The target is adenosine 5'-phosphosulfate reductase from the Bacteroidota/Chlorobiota group.

Target sequence: MKHQEEFSALVGDIHRQLDEFDQKGLSIVSSSSFQTQSIPLLHILAQYHKPIEVVFLDTGFLFPETHAFRKQLVRELGLHVRIERSDIPHSQQKNSEGIFYYNSDTDYCCHLNKVIPMDRVRKEFDIWISGVRADQSATRASFDPIMTADDGKIRYHPMLYWTSKMIYDYIKEYDLPKHPLHDAGYKSIGCMPCTVSWADEMNRDGRWAGQSKTECGLHTELK

Starting nanobody, numbered sequentially along the chain: QVQLVESGGGLVQAGGSLRLSCAASRSIFNLANMGWYRQAPGKQRELVADIFSEDIIYYADSVKGRFTIARDNAKNTAYLQMNSLKPEDTAVYYCNAERYYSRNPDLWGQGTQVTVSS

A model of the two together, with the target as the first chain:
């Protein structure tokens, strides 16, 4: 009850911001990883009075459970999803030694399979919404709720100041499903080659274990 | 404009096998994820299997180990091999193509009846 009233106010603020964009005639696209922590934003966008397109970046290396969960959420929430992928076939995503980039150069793998496809799509729209939260990494802590790129495109981060606790409180309050692999020891689920299990809910070490990488380039390379 | 046509359904005794095929009227398989759904009388349509690549395949728990999905992009055809069939597998089976780059990604076939007699 108390949580629902607090969440209703936060949701209302997000919907009013969307109304401001709409009143200016600005077109809106969202992106989502369709993991447990993405669900509150998806639910909030689904409740808006106009459909907002959600981009799902299919890297070709995602867990089948992620695809099934996406289809479940699309059905249950009435989402409008657009599936995007790299133009470069995965058989060609190898270094000069024939080693796949997901093993040899994970930054370039993310660049090819996430950054480039998303950059192509977001150019069709004025506003790009994503579920970035400040508590996820030091890089994301430096973001603003609304950021204007050099080309005049706008990024909107409605979840920026939401905490992990607020995410899970929201999911519980609205009885929303979790990613099937969430309870299988995966707290940060991405591509299969880059995902390892971990119990630490405070960071993203479970995605790039043994590497210095703590952030996918999708949200940093696209300014 | 693009049509999906299922074939290979029919009547089979419990424990038997059937192979469903889904042919596309145009070359779309390099631009789509392929899947099979089923709908029993009085029930909602349910996901049976999806194939995203040869290595990325989803099966519903009720069919794991009995059903195998495959795709042949050169023939624009998806397949569902159904083994050890049970009466509860009785349903209309629908082919689905989930297209990339589309605001309306789902294409559906007309369905093919599978009936498993005890």
């Amino acid at each position: 009850m108390k949580h629902q009233e607090e969440f209703s106010a936060l949701v209302g603020d997000i919907h009013r911001q969307l109304d401001e964009f709409d009143q200016k005639g600005l077109s809106i696209v969202s992106s989502s990883s369709f993991q447990t922590q993405s669900i509150p934003l998806l639910h909030i966008l689904a409740q808006y009075h106009k459909p907002i397109e959600v981009v799902f970046l299919d890297t070709g290396f995602l867990f089948p459970e992620t695809h099934a969960f996406r289809k479940q959420l699309v059905r249950e929430l009435g989402l409008h999803v657009r599936i995007e992928r790299s133009d470069i076939p995965h058989s060609q995503q190898k270094n000069s030694e024939g080693i796949f980039y997901y093993n040899s150069d994970t930054d370039y793998c993310c660049h090819l399979n996430k950054v480039i496809p998303m950059d192509r799509v977001r150019k069709e729209f004025d506003i790009w919404i994503s579920g970035v939260r400040a508590d996820q990494s030091a890089t994301r802590a430096s973001f603003d709720p609304i950021m204007t790129a050099d080309d005049g495109k706008i990024r909107y981060h409605p979840m920026l100041y939401w905490t992990s606790k607020m995410i899970y409180d929201y999911i519980k309050e609205y009885d929303l499903p979790k990613h099937p692999l969430h309870d299988a020891g995966y707290k940060s689920i991405g591509c299969m080659p880059c995902t390892v299990s971990w119990a630490d809910e405070m960071n993203r070490d479970g995605r790039w274990a043994g590497q210095s990488k703590t952030e996918c380039g999708l949200h940093t390379e696209l300014k | 404009q693009v049509q999906l046509v299922e074939s290979g359904g029919g009547l089979v005794q419990a424990g038997g096998s059937l192979r469903l095929s889904c042919a596309a009227s145009r070359s779309i398989f390099n631009l789509a994820n392929m899947g099979w759904y089923r709908q029993a009388p009085g029930k909602q349509r349910e996901l049976v299997a999806d194939i995203f690549s040869e290595d990325i395949i989803y099966y519903a728990d009720s069919v794991k180990g009995r059903f195998t999905i495959a795709r042949d992009n050169a023939k624009n055809t998806a397949y569902l091999q159904m083994n050890s069939l049970k009466p509860e597998d009785t349903a209309v089976y629908y082919c689905n193509a989930e297209r990339y780059y589309s605001r309306n990604p789902d294409l559906w076939g007309q369905g093919t009846q599978v009936t498993v007699s005890s």

All structures and binding outcomes here are computed predictions, not experimental measurements.

Incorporating D50→Q/Y58→F into the binder's CDR2 is predicted to reduce affinity sharply. In the starting design, D50 forms a salt bridge with target K71, and Y58 rests against target P64 and A68. The variant cannot be placed reliably. Losing the charge is a plausible cause, although the missing tyrosine hydroxyl may also matter. The starting design remains the incumbent, the best so far.

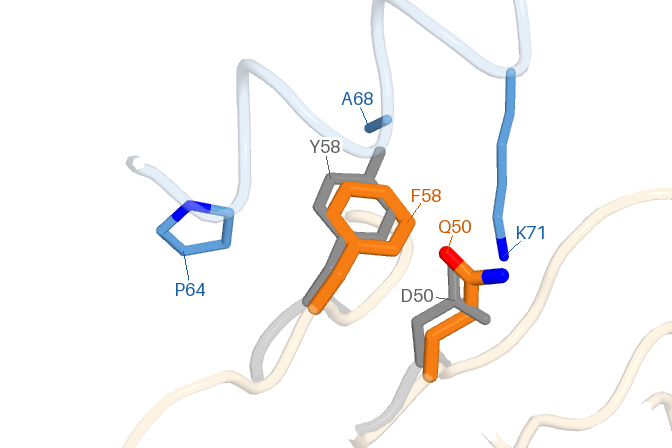
D50→Q/Y58→F is laid onto the starting pose near target P64, A68 and K71, with old side chains gray, new ones orange and target residues blue. Only one of the repeated predictions is pictured each time, with dashes for its possible hydrogen bonds; only those that persist from model to model count as bonds in the text.

Once F52→H/Y100→M is adopted, the binder is predicted to hold the target more tightly. In CDR2, H52 keeps the phenylalanine's contact with target H67 and adds hydrogen bonds to target D58 and R85. In CDR3, M100 still lies against target I83 and R85 but lacks the tyrosine's hydrogen bond to D58. Histidine may compensate for that loss, though neither edit is tested alone. Both are carried forward.

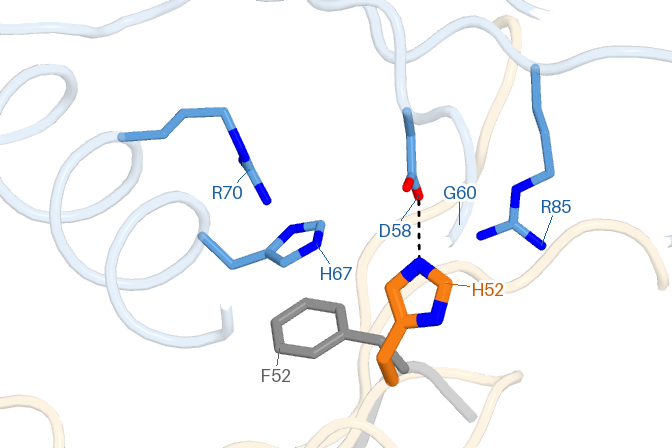
F52→H is shown with target D58, H67 and R85.

A32→R/I57→D makes the modelled binder much worse at binding. A32 in CDR1 sits against target I83, while I57 in CDR2 only grazes target P64. No dependable pose emerges afterward. Arginine may be too bulky for the alanine's place, but the new aspartate could also contribute. The incumbent stays.

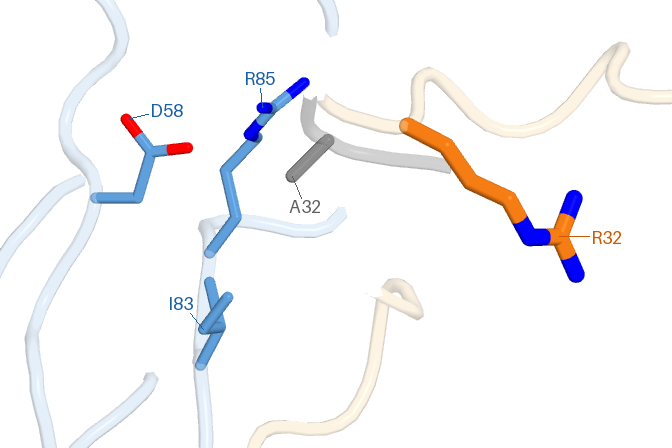
A32→R is laid onto the incumbent's pose beside target D58, I83 and R85.

The binder bearing H52→D/R99→S is predicted to fall far short of the incumbent and is dropped. R99 in CDR3 scarcely reaches target I83, whereas H52 hydrogen bonds to target D58 and R85. The variant's placement is uncertain, but an aspartate near the acidic D58 would plausibly be repelled.

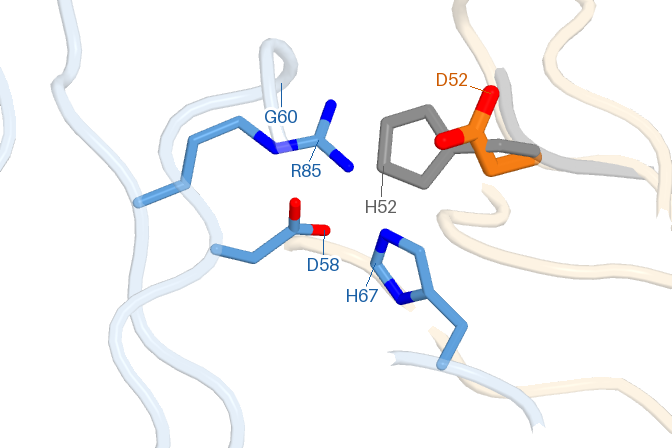
H52→D is laid onto the incumbent's pose near target D58, H67 and R85.

I56→V/I57→V in CDR2 is expected to leave affinity about the same. Shorter by one carbon, V56 keeps target P64 but loses target M192, and position 57 still only brushes P64. Hydrogen bonds elsewhere are both gained and lost. Modest hydrophobic trimming appears tolerable, and the incumbent is retained.

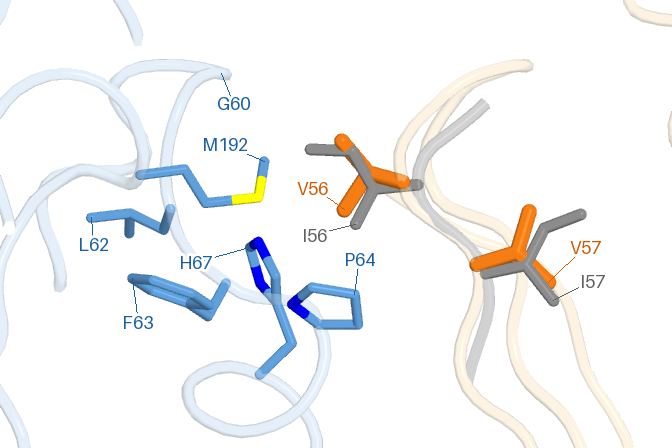
I56→V/I57→V is shown with target residues including P64 and M192.

Incorporating E54→G/M100→Y is predicted to boost affinity. The restored Y100 again hydrogen bonds to target D58 and lies against D58, I83 and R85. G54 in CDR2 gives up most of the glutamate's contact with target H90. Binder H52 now bonds to target K71, and the backbone of binder N30 to target R85. The gain could come from the tyrosine, from a more flexible and less acidic CDR2, or both. This variant becomes the incumbent.

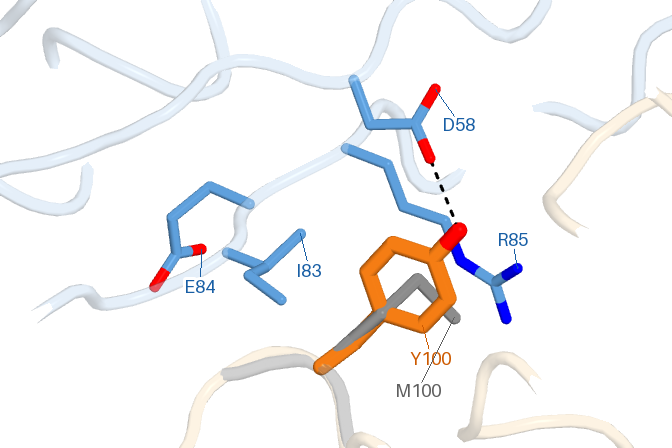
M100→Y is shown with target D58, I83, E84 and R85.

With Y100→E/R103→V in CDR3, the binder is predicted to hold the target far more loosely. The edits remove the tyrosine's ring and hydroxyl, along with the arginine's salt bridges to target E53 and E124. No credible complex results. Glutamate beside target D58 probably adds repulsion, and removing a positive charge near target R82 evidently does not make up for the losses. Neither edit is kept.

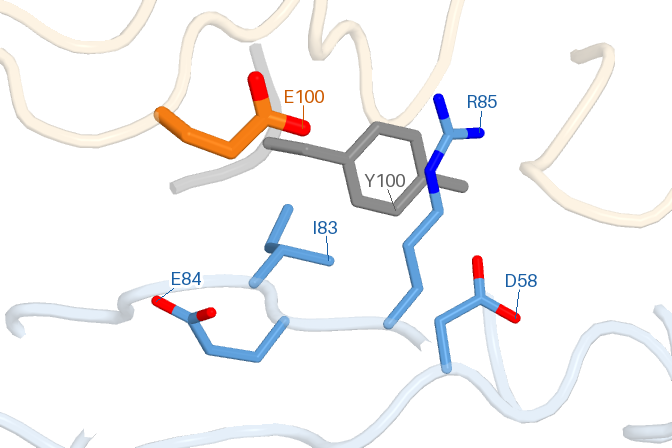
Y100→E is laid onto the incumbent's pose among target D58, I83, E84 and R85.

Y100→F/Y101→L makes computed binding much worse. F100 retains the ring's packing but cannot hydrogen bond to target D58. L101 keeps a backbone-to-backbone hydrogen bond with target I83 but loses the tyrosine's contacts with target E84 and R85. The bonds from binder N30 and H52 also disappear. Either edit could be responsible, and the incumbent stands.

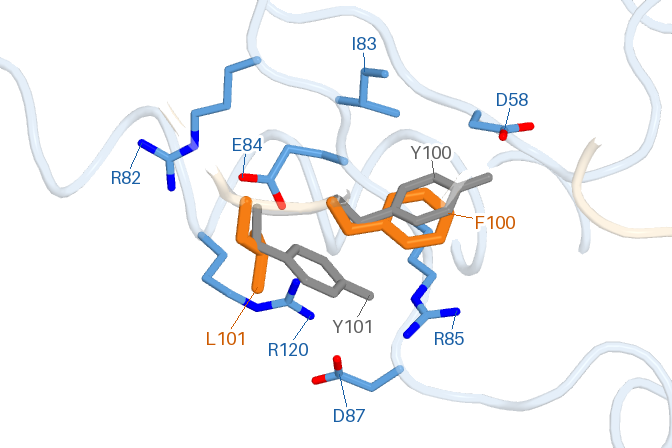
Y100→F/Y101→L is shown with target residues including D58, I83, E84 and R85.

The binder bearing H52→F/Y101→G is predicted to outperform the incumbent and replaces it. F52 packs against target H67 and K71, giving up the histidine's hydrogen bond to K71, while binder N96 gains one to that lysine. Binder I56 adds contacts with target F61 and M192. G101 loses the contacts with target E84 and R85 yet preserves the backbone bond to I83. The side chain at 101 thus seems dispensable, which shifts suspicion for the preceding loss toward F100 or a poor fit of leucine.

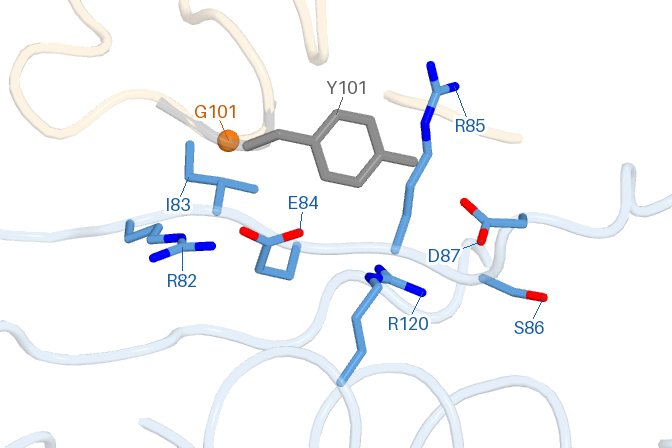
Y101→G is shown beside target R82 through D87 and R120.

F52→L/R99→L in the binder is expected to lower affinity. L52 keeps target H67 but trades K71 for P64, and the bond from binder N96 to K71 is lost. Position 99 goes from faint contact with target I83 to no lasting contact. A ring at 52 may better support the arrangement around K71, though an indirect effect of L99 is possible. The incumbent is unchanged.

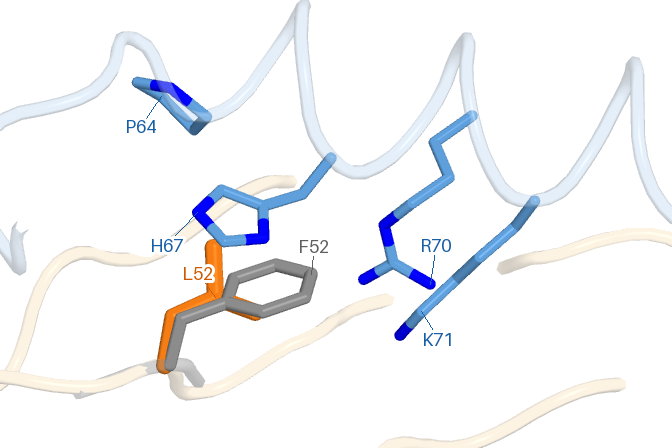
F52→L is shown with target P64, H67, R70 and K71.

Incorporating S53→H/I56→N into CDR2 is predicted to reduce affinity greatly, so neither edit is kept. Where serine made only glancing contacts, H53 meets target G60 and hydrogen bonds to R85. N56 bonds to the backbone of target L62, but of the isoleucine's partners G60, F61, P64 and M192, it retains only P64. Target K71 also loses its hydrogen bond with binder N96 and its salt bridge with binder E98. The new polar bonds apparently cannot repay these losses.

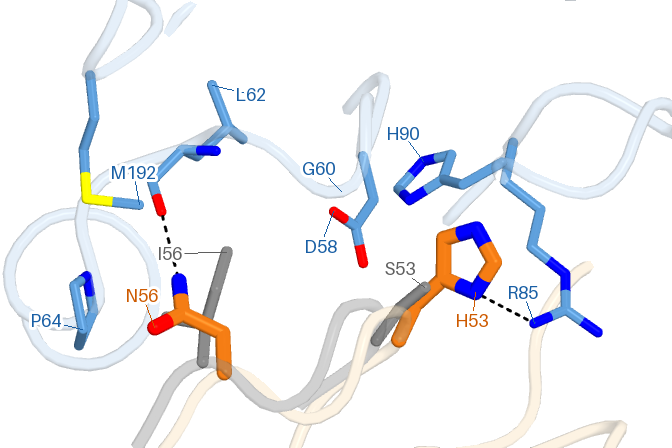
S53→H/I56→N is shown with target G60, L62, P64, R85 and M192.

Once N33→D/G101→Y is introduced, the modelled binder holds the target more loosely. N33 in CDR1 hydrogen bonds to target K71, whereas D33 puts a negative charge near target D58. Binder Y100 also leaves D58 and bonds to target R85. Y101 keeps the backbone bond and regains contact with target E84. Repulsion is a reasonable explanation, although losing glycine may contribute. The incumbent holds.

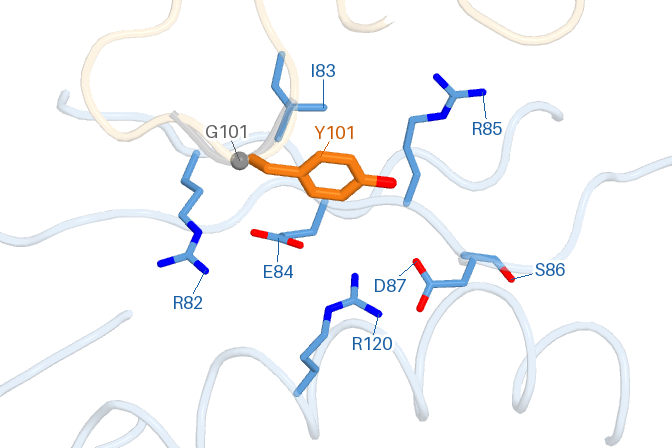
G101→Y is shown beside target R82 through D87 and R120.

G54→R/Y100→F makes predicted binding worse and is set aside. G54 just reaches target G60, and R54 finds no steady partner. F100 keeps the tyrosine's packing but loses its hydrogen bond to target D58. Binder I56 and N96 also lose target F61 and K71, respectively. Both F100 variants fare poorly, suggesting that the hydroxyl matters, though neither isolates it.

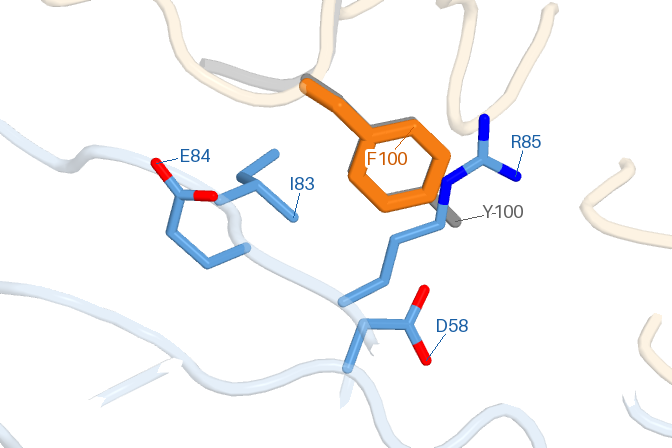
Y100→F is shown with target D58, I83, E84 and R85.

The binder bearing F52→Q/E98→D is predicted to underperform the incumbent by a wide margin. E98 in CDR3 forms salt bridges with target R70 and K71, while F52 lies against target H67 and K71. The variant has no trustworthy pose. Aspartate may be too short to reach both basic residues, and glutamine removes the ring, but their effects cannot be separated.

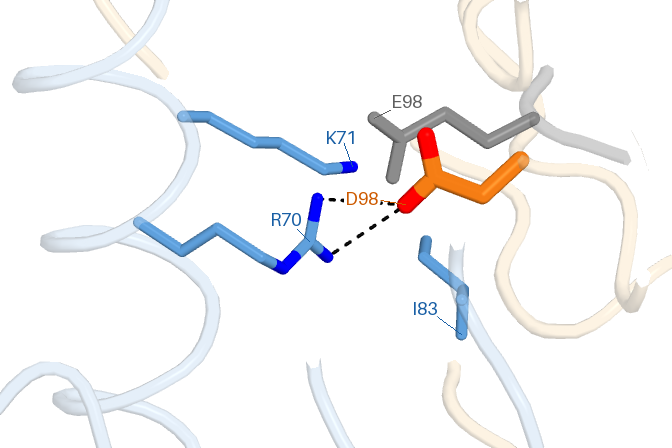
E98→D is shown with target R70, K71 and I83.

The best design overall is the incumbent established by H52→F/Y101→G. Because positions 52 and 100 have reverted, it differs from the start only by E54→G/Y101→G, yet it is predicted to bind far better, with a confidently modelled interface.

Final sequence: QVQLVESGGGLVQAGGSLRLSCAASRSIFNLANMGWYRQAPGKQRELVADIFSGDIIYYADSVKGRFTIARDNAKNTAYLQMNSLKPEDTAVYYCNAERYGSRNPDLWGQGTQVTVSS

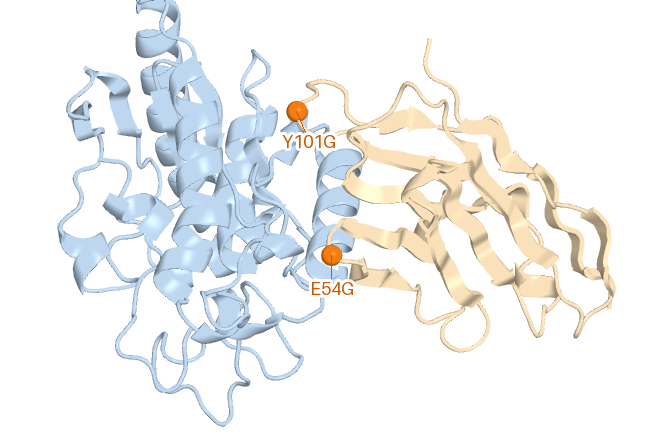
The final complex shows the target in pale blue and the binder in pale orange, with E54→G/Y101→G marked by orange spheres.

The predictions favor a binder that meets target K71 with acids at 50 and 98 and neutral hydrogen-bonding amides at 33 and 96. Glutamate at 98 also reaches target R70, and arginine at 103 pairs with target E53. CDR2 is best served by a ring at 52 against target H67, a branched hydrophobic residue at 56 against target P64, and tyrosine at 58 over P64 and A68. In CDR3, tyrosine at 100 combines packing along target I83 to R85 with a hydrogen bond to D58, while position 101 holds I83 through its backbone. Glycine suits both 54 and 101. With the caution that the edits come in pairs, the predictions disfavor acids at 33, 52 or 100 near target D58, a bulky charged residue at 32, a polar residue at 56, and neutralizing or shortening the acids that meet target K71.